# Tuning a nanobody against a metal-dependent transcriptional regulator

A tyrosine projects from a helix of the target, a metal-dependent transcriptional regulator from Candidatus Naiadarchaeales, and two loops of a nanobody meet around it. All structures and binding effects described here are predicted by computation, and none has been measured in a laboratory.

Target sequence: MRKSEIESREMYLKAIYNIQRYEHRNARPVDVSKYLEVSKASVSEMVKKMRKQKLLVYKQGTAIRLTKQGLIGARKVTHHYKVLEDFFKRVLKLSEERAAKEACDLEHFFADDTITRLKRLTDTYSK

Starting nanobody: QVQLQESGGGLVQPGGSLRLSCAASGTSSLGLLSGWYRQAPGKERELVASIKFYGRRKYAESVEGRFTISRDNVKNTLYLQMNSLKPEDTAMYYCRDLLRDSWGQGTQVTVSS

Folding the sequences together gives this model.
């Protein structure tokens, strides 16, 4: 699977998951389009791909629901983002805006073990 | 149901600064995508700035470098810091929850000598 496809898929997983978590409802395709600033056509294409990959369930006219596999992926990338953002803010003292930008740019590229080590460092350093 | 209340508008001289606030109240928190819009008399509402809960801020070209959007998730408050204000910034400013499609009532900003 190409690096750019992994990034795009993870962006969608994160968006769907966070909309559900913070808006207290399942995400609609229009919500994803607004949040990611991508066309409705692009959302439709990606949802079809992710449905074939068994990452979500979607029926036209309904909300998107993540499968167990989709939730695992969404929680992983969301966790990566949070750890990186915390590290940038608390250890590197980056501004809130820069920490968010760089965490968003980098969340896709770290192994889980690296993120675990970064979290441990951040928690110890900022005690 | 989110309820949004703007404050901080007023009259200011060119080159001045104002800080707008938007409180989300009731049982709601600020949503994942929040923003400020403005509407001058006879014009359509336009996006001024938006901010994601996780992610980047976005600005209209006309305000970039002069305005800063921020949010306080403990207070459930959205802010717009407006510096180097110009007469063309005169408008009614609205807070919006973009995913819930909810608007505040607005706060007037007038930039005049």
């Amino acid at each position: 699977m190409r690096k750019s496809e992994i990034e795009s898929r993870e962006m969608y997983l994160k968006a769907i998951y966070n909309i559900q978590r913070y808006e207290h409802r399942n995400a609609r395709p229009v919500d994803v389009s607004k949040y990611l600033e991508v066309s409705k056509a692009s959302v439709s294409e990606m949802v079809k791909k992710m449905r074939k990959q068994k990452l979500l369930v979607y029926k036209q006219g309904t909300a998107i629901r993540l499968t167990k596999q989709g939730l695992i992926g969404a929680r992983k990338v969301t966790h990566h983002y949070k750890v990186l953002e915390d590290f940038f803010k608390r250890v590197l003292k980056l501004s809130e805006e820069r920490a968010a930008k760089e965490a968003c740019d980098l969340e896709h590229f770290f192994a889980d073990d690296t993120i675990t080590r970064l979290k441990r460092l951040t928690d110890t350093y900022s005690k | 149901q989110v309820q949004l209340q703007e404050s901080g508008g007023g009259l200011v001289q060119p080159g001045g600064s104002l800080r707008l606030s938007c409180a989300a109240s009731g049982t709601s928190s600020l949503g994942l995508l929040s923003g400020w819009y403005r509407q001058a008399p006879g014009k359509e509402r336009e996006l001024v700035a938006s901010i994601k809960f996780y992610g980047r801020r976005k600005y209209a070209e006309s305000v970039e470098g002069r305005f800063t959007i921020s949010r306080d998730n403990v207070k459930n408050t959205l802010y717009l810091q407006m510096n180097s204000l110009k007469p063309e910034d005169t408008a009614m400013y609205y807070c919006r929850d973009l995913l819930r499609d909810s608007w505040g009532q607005g706060t007037q900003v007038t930039v005049s000598s």

Numbering is sequential along each chain. That tyrosine is target Tyr22, touched at the start by binder Leu32 in CDR1 and by Phe53 and Tyr54 in CDR2. Each variant is made from, and compared with, the incumbent, the best design so far. All mutations are in the binder.

## L33K

In CDR1, L33K is probably a neutral change for predicted binding. Lysine keeps leucine's packing on target Tyr35, adding a salt bridge to target Glu37 and a hydrogen bond to the backbone of target Lys34. The new bonds may only repay the cost of removing water from a charge. The starting design remains the incumbent.

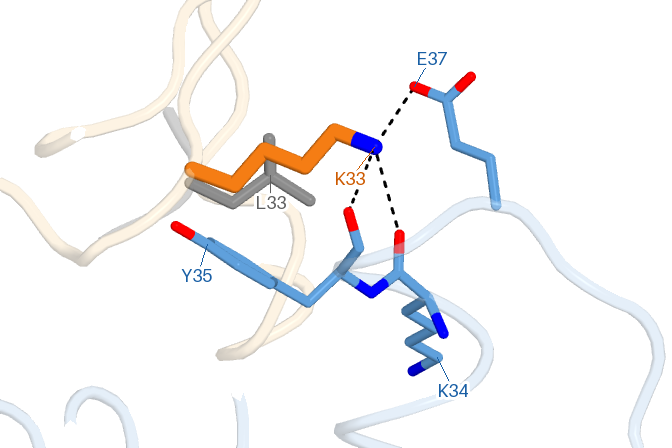
L33K beside target Lys34, Tyr35 and Glu37, with the old side chain gray, the new one orange and target residues blue. Here and below, any dashes link polar atoms that lie close in one sampled model; the discussion ignores those that don't recur across predictions.

## L32V+L33K+Y54E

Under L32V+L33K+Y54E, interaction with the target is predicted to be favoured. Val32 keeps leucine's contacts with target Asn18, Ile19, Tyr22 and Tyr35 and adds packing on Glu23. Lys33 again pairs with target Glu37. Glu54 gives up much of the tyrosine's packing but forms a salt bridge with target Lys82. Since L33K alone was neutral, the gain probably needs at least one of its companions. This becomes the incumbent.

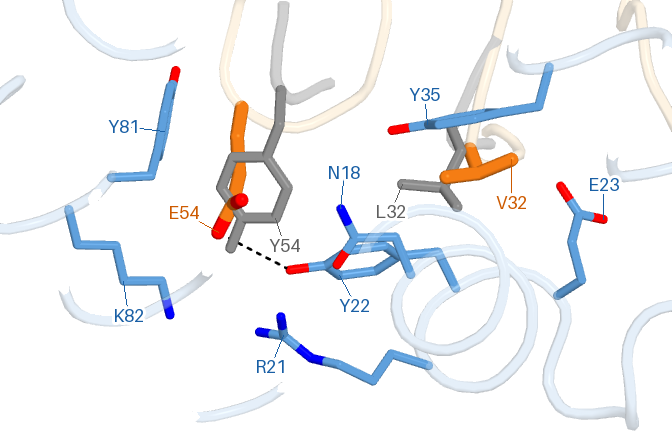
Y54E and L32V with target Asn18, Tyr22, Tyr35, Tyr81 and Lys82.

## V32H+E54L+R56K

V32H+E54L+R56K is predicted to weaken binding sharply. No reliable complex emerges, so explanations rest on the incumbent's contacts. Histidine may crowd valine's niche, leucine cannot pair with target Lys82, and lysine may not reproduce Arg56's bridge to target Asp105.

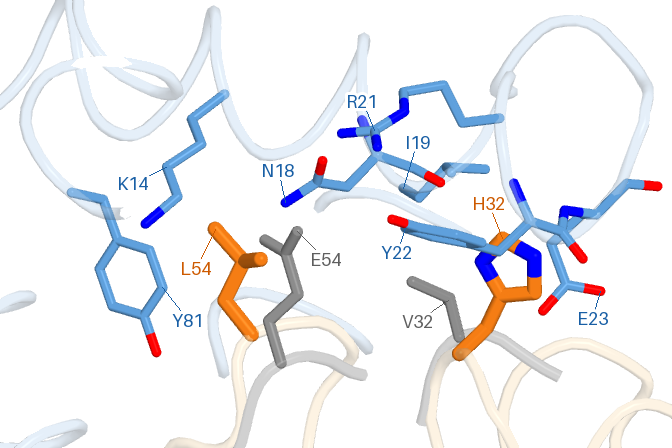
V32H and E54L laid onto the earlier pose, near target Asn18, Ile19, Tyr22 and Tyr81.

## L99P

The forecast for L99P is a large impairment. In CDR3, leucine rests on target Ile19, Glu23 and Asp31, whereas proline reaches only Asp31. Binder residues 33, 52 and 54 also lose hydrogen bonds, suggesting that the short, rigid ring unsettles the wider interface.

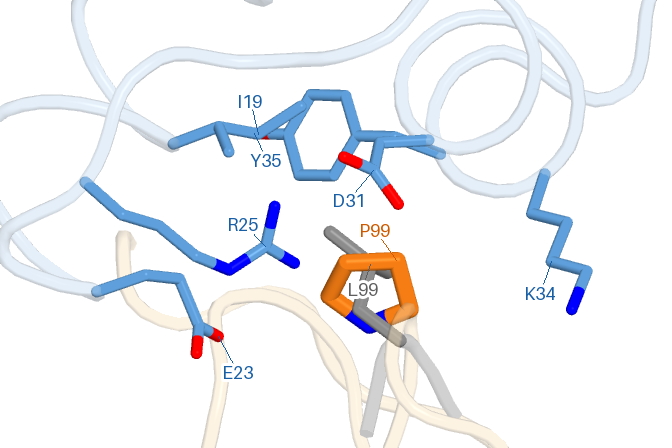
L99P with target Ile19, Glu23 and Asp31.

## V32R+Y59Q

Spanning CDR1 and CDR2, V32R+Y59Q probably makes a far worse binder, with no dependable pose predicted. Arginine puts a long, charged chain into valine's snug site, and glutamine removes the ring that lies against target Glu97. Either could be responsible.

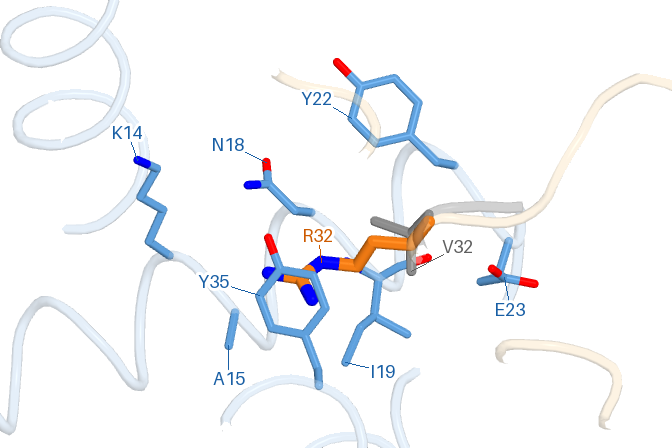
V32R laid onto the earlier pose, among target Asn18, Ile19, Tyr22 and Tyr35.

## E54D

With E54D, predicted interaction is essentially unaffected. The shorter acid loses its bonds to target Tyr22 and Lys82 but stays on Tyr81. Binder Ser29 gains a hydrogen bond to the backbone of target Tyr22, which may compensate. The incumbent keeps Glu54.

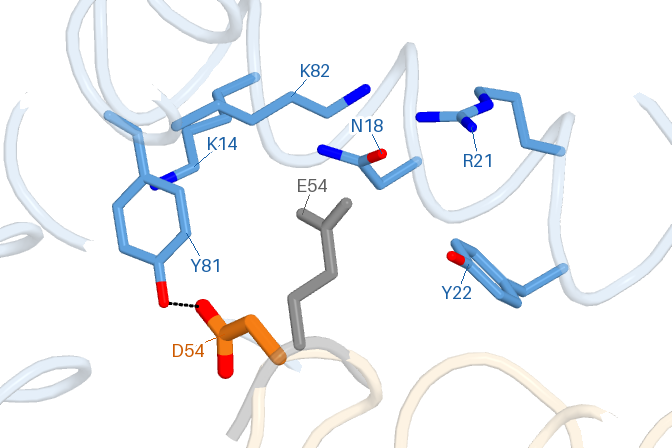
E54D near target Tyr22, Tyr81 and Lys82.

## R56Y+K58Y+L99F

R56Y+K58Y+L99F is expected to weaken binding greatly, and its placement is unresolved. The tyrosines remove the positive charges paired with target Asp105 and Glu37, while phenylalanine may be too broad for the space beside target Ile19.

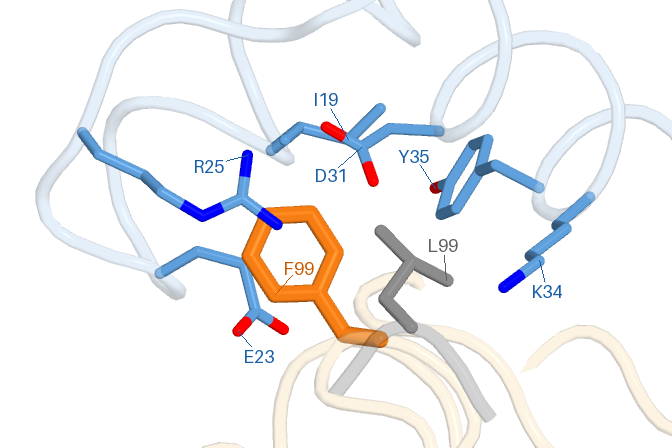
L99F laid onto the earlier pose, near target Ile19, Asp31 and Tyr35.

## L30K+Y59L+L99R

For L30K+Y59L+L99R, the prediction is severe impairment, again without a trustworthy pose. Binder Leu30 has no stable contact to lose. Leu59, however, cannot make tyrosine's hydrogen bond to target Glu97, and Arg99 brings charge against hydrophobic target Ile19, albeit with acids nearby.

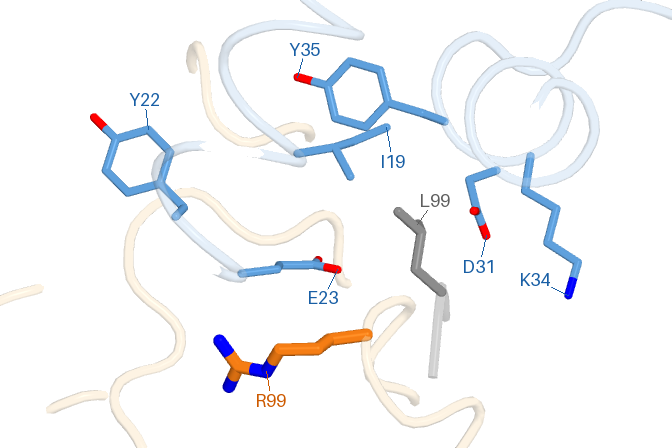
L99R with target Ile19, Glu23 and Asp31.

## L30K+S50Y+E54D

Another combination, L30K+S50Y+E54D, is probably a much poorer binder, and the modelled pose is uncertain. E54D was tolerated alone, so suspicion falls on Lys30 or on Tyr50, which replaces a small serine that only grazes target Glu37.

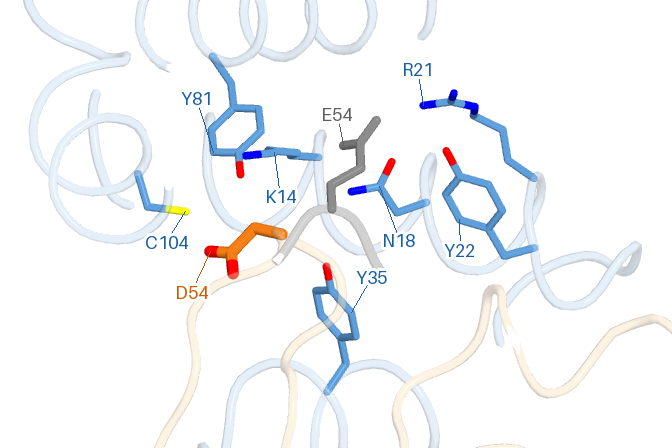
E54D laid onto the earlier pose, near target Lys14, Tyr22 and Tyr81.

## G55M+R56K+R57M

Under G55M+R56K+R57M, interaction is predicted to be disfavoured. Met55 adds packing on target Glu96, Glu97 and Ala100, but Lys56 and Met57 lose the arginines' salt bridges to target Asp105 and Glu97. Binder Glu54 also trades target Lys82 for Lys14. On this acidic stretch, extra packing seems a poor substitute for charge pairing.

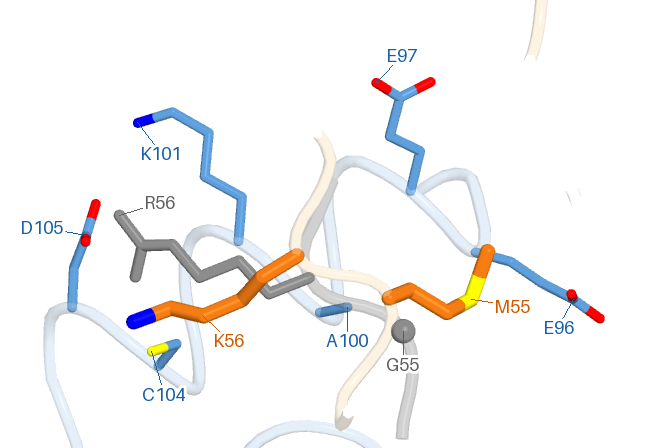
G55M and R56K with target Glu96, Glu97, Ala100 and Asp105.

## L30I+G31P

L30I+G31P is predicted to improve binding. Unlike the leucine, Ile30 makes a backbone-to-backbone hydrogen bond with target Tyr22, and binder Ser29 settles on target Glu23. Pro31, like the glycine, makes only glancing contact, so it may help by stiffening CDR1. The pair joins the incumbent, though their contributions cannot be separated.

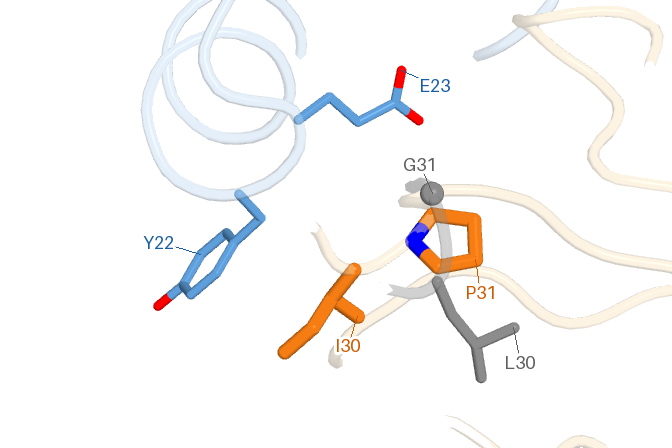
L30I and G31P beside target Tyr22 and Glu23, with the old binder laid onto the new pose.

## P31R

P31R on this target means a probable large impairment, with no credible complex predicted. Proline only brushes target Glu23, so lost contacts explain little. Since glycine also supports a pose, this position may need a compact residue suited to the loop's shape.

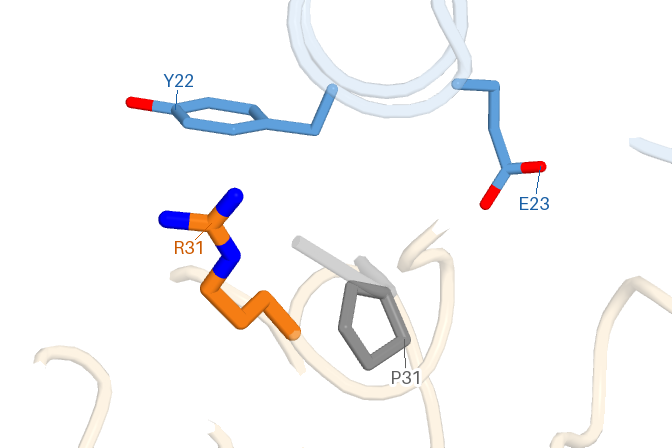
P31R near target Tyr22 and Glu23.

## Y59K+R100D

A pair of charge changes, Y59K+R100D, probably makes a worse binder in the prediction. Lys59 replaces tyrosine's packing and hydrogen bond with a salt bridge to target Glu97. Asp100 pairs with target Arg25 but faces a like charge in target Glu23, formerly arginine's partner. Binder Ile30 also loses its backbone bond. These costs appear to outweigh the new bridges.

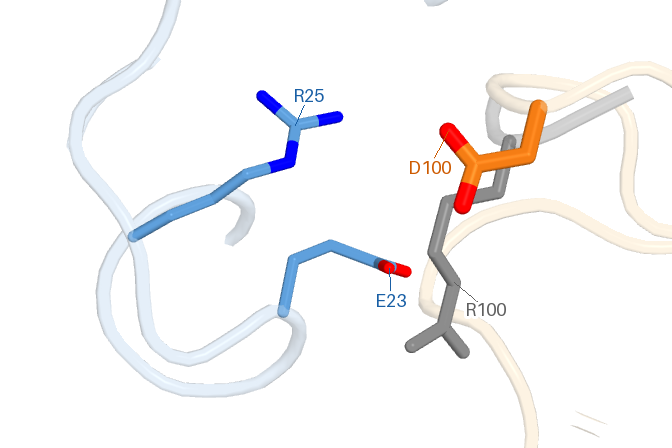
R100D with target Glu23 and Arg25.

## F53V

With F53V, interaction is predicted to be favoured. Phenylalanine packs on target Tyr22, while valine touches both Tyr22 and Asn18. Binder Ile30 now also rests on that tyrosine, so the smaller side chain may let the loops sit closer. F53V is carried forward.

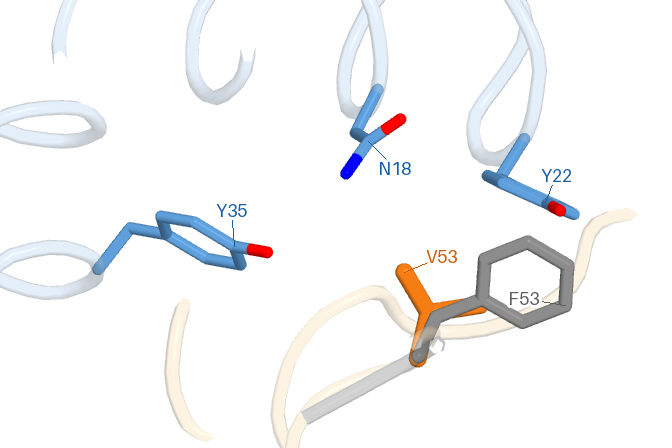
F53V with target Asn18, Tyr22 and Tyr35.

## R57F+L98D

R57F+L98D is expected to weaken binding drastically, leaving no convincing pose. Phenylalanine removes a positive charge beside target Glu97, and aspartate adds a negative one where leucine skims target Lys34. The cause remains unclear.

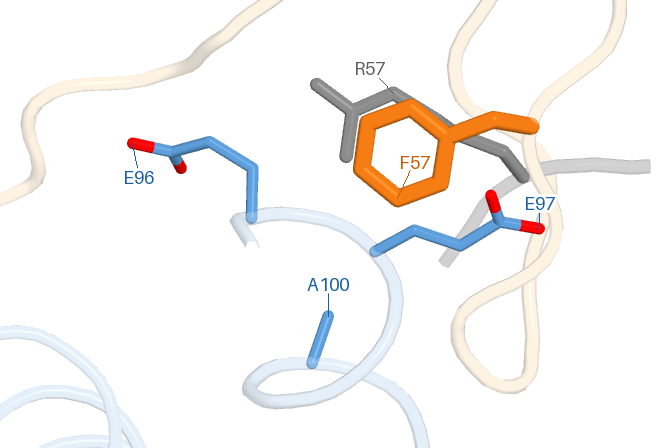
R57F near target Glu96, Glu97 and Ala100.

## S34L+K52L+L99I

The forecast for S34L+K52L+L99I is a probable improvement. Leu52 loses lysine's hydrogen bond but still packs on target Tyr35, a ring suited to a nonpolar partner. Ile99 leaves target Ile19, stays on Asp31, Lys34 and Tyr35, and gains a backbone hydrogen bond to target Lys34. Binder position 34 has no lasting target contact before or after. No mutation can be credited alone, and all three enter the incumbent.

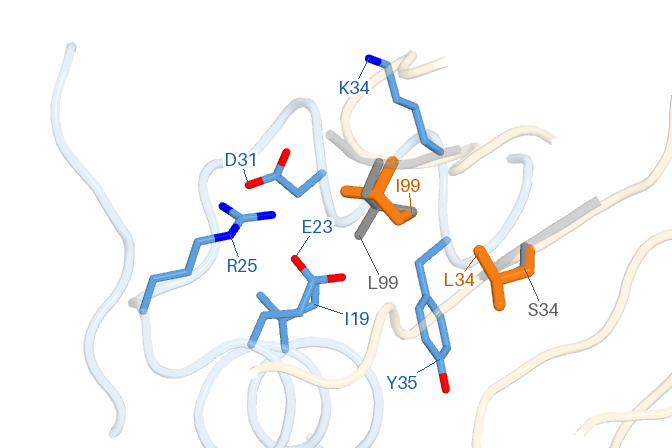
L99I and S34L with target Asp31, Lys34 and Tyr35.

## V32L+V53F+E54D

Combining two reversions with a shorter acid, V32L+V53F+E54D is predicted to be a far worse binder. Leu32 loses the backbone bond to target Glu23, and Phe53 leaves target Asn18. Binder Glu54 by now pairs with target Lys14 and bonds to Asn18; aspartate keeps the bridge but loses that bond. Binder Ile30's backbone bond also breaks, so the added bulk may push the loops outward.

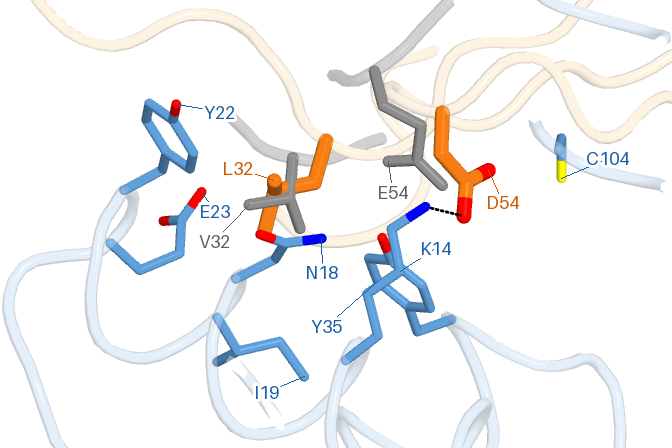
E54D and V32L with target Lys14, Asn18, Tyr22 and Glu23.

## L98E

L98E has no appreciable effect on predicted binding. Glutamate, like leucine, scarcely reaches target Lys34 and forms no salt bridge. This peripheral position evidently tolerates an acid, which hints that Phe57 contributed to the R57F+L98D result. The incumbent stands.

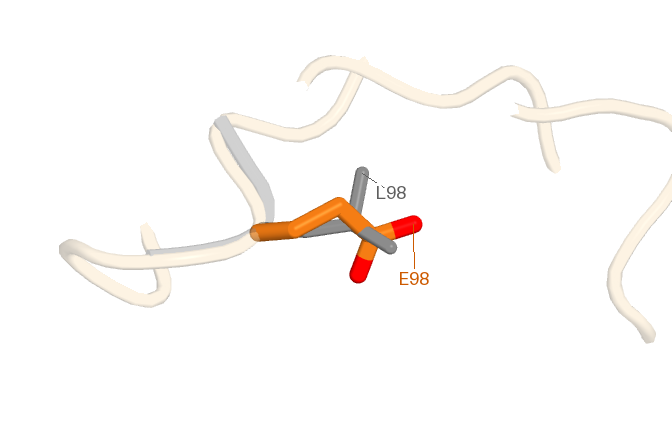
L98E, with no target residue close enough to be drawn.

## The resulting design

The best design carries L30I+G31P+L32V+L33K+S34L+K52L+F53V+Y54E+L99I. It is predicted to bind far better than the starting nanobody, with a confidently modelled interface.

Final sequence: QVQLQESGGGLVQPGGSLRLSCAASGTSSIPVKLGWYRQAPGKERELVASILVEGRRKYAESVEGRFTISRDNVKNTLYLQMNSLKPEDTAMYYCRDLIRDSWGQGTQVTVSS

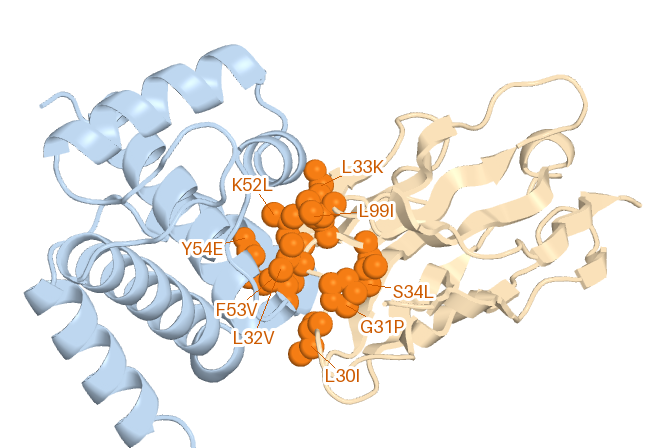
The final complex, with the target pale blue, the binder pale orange and side chains that differ from the start as orange spheres.

## What the target wants

The predictions favour compact nonpolar side chains around target Asn18, Ile19, Tyr22 and Tyr35. Valines at binder positions 32 and 53 occupy this centre, flanked by Ile30, Leu52 and Ile99, with Pro31 probably shaping CDR1.

Around the rim, they favour complementary charge. Binder Lys33 and Lys58 meet target Glu37, binder Arg56 meets target Asp105, and binder Arg100 meets target Glu23. An acid at binder position 54 pairs with target Lys14, while binder Arg57 and Tyr59 lie against target Glu97.

The clearest changes to avoid are arginine at binder position 31 and proline at 99, each tested alone. Evidence from combined mutations also argues, less firmly, against bulk or charge at 32 and 99, and against removing the positive charges that face the target's acids.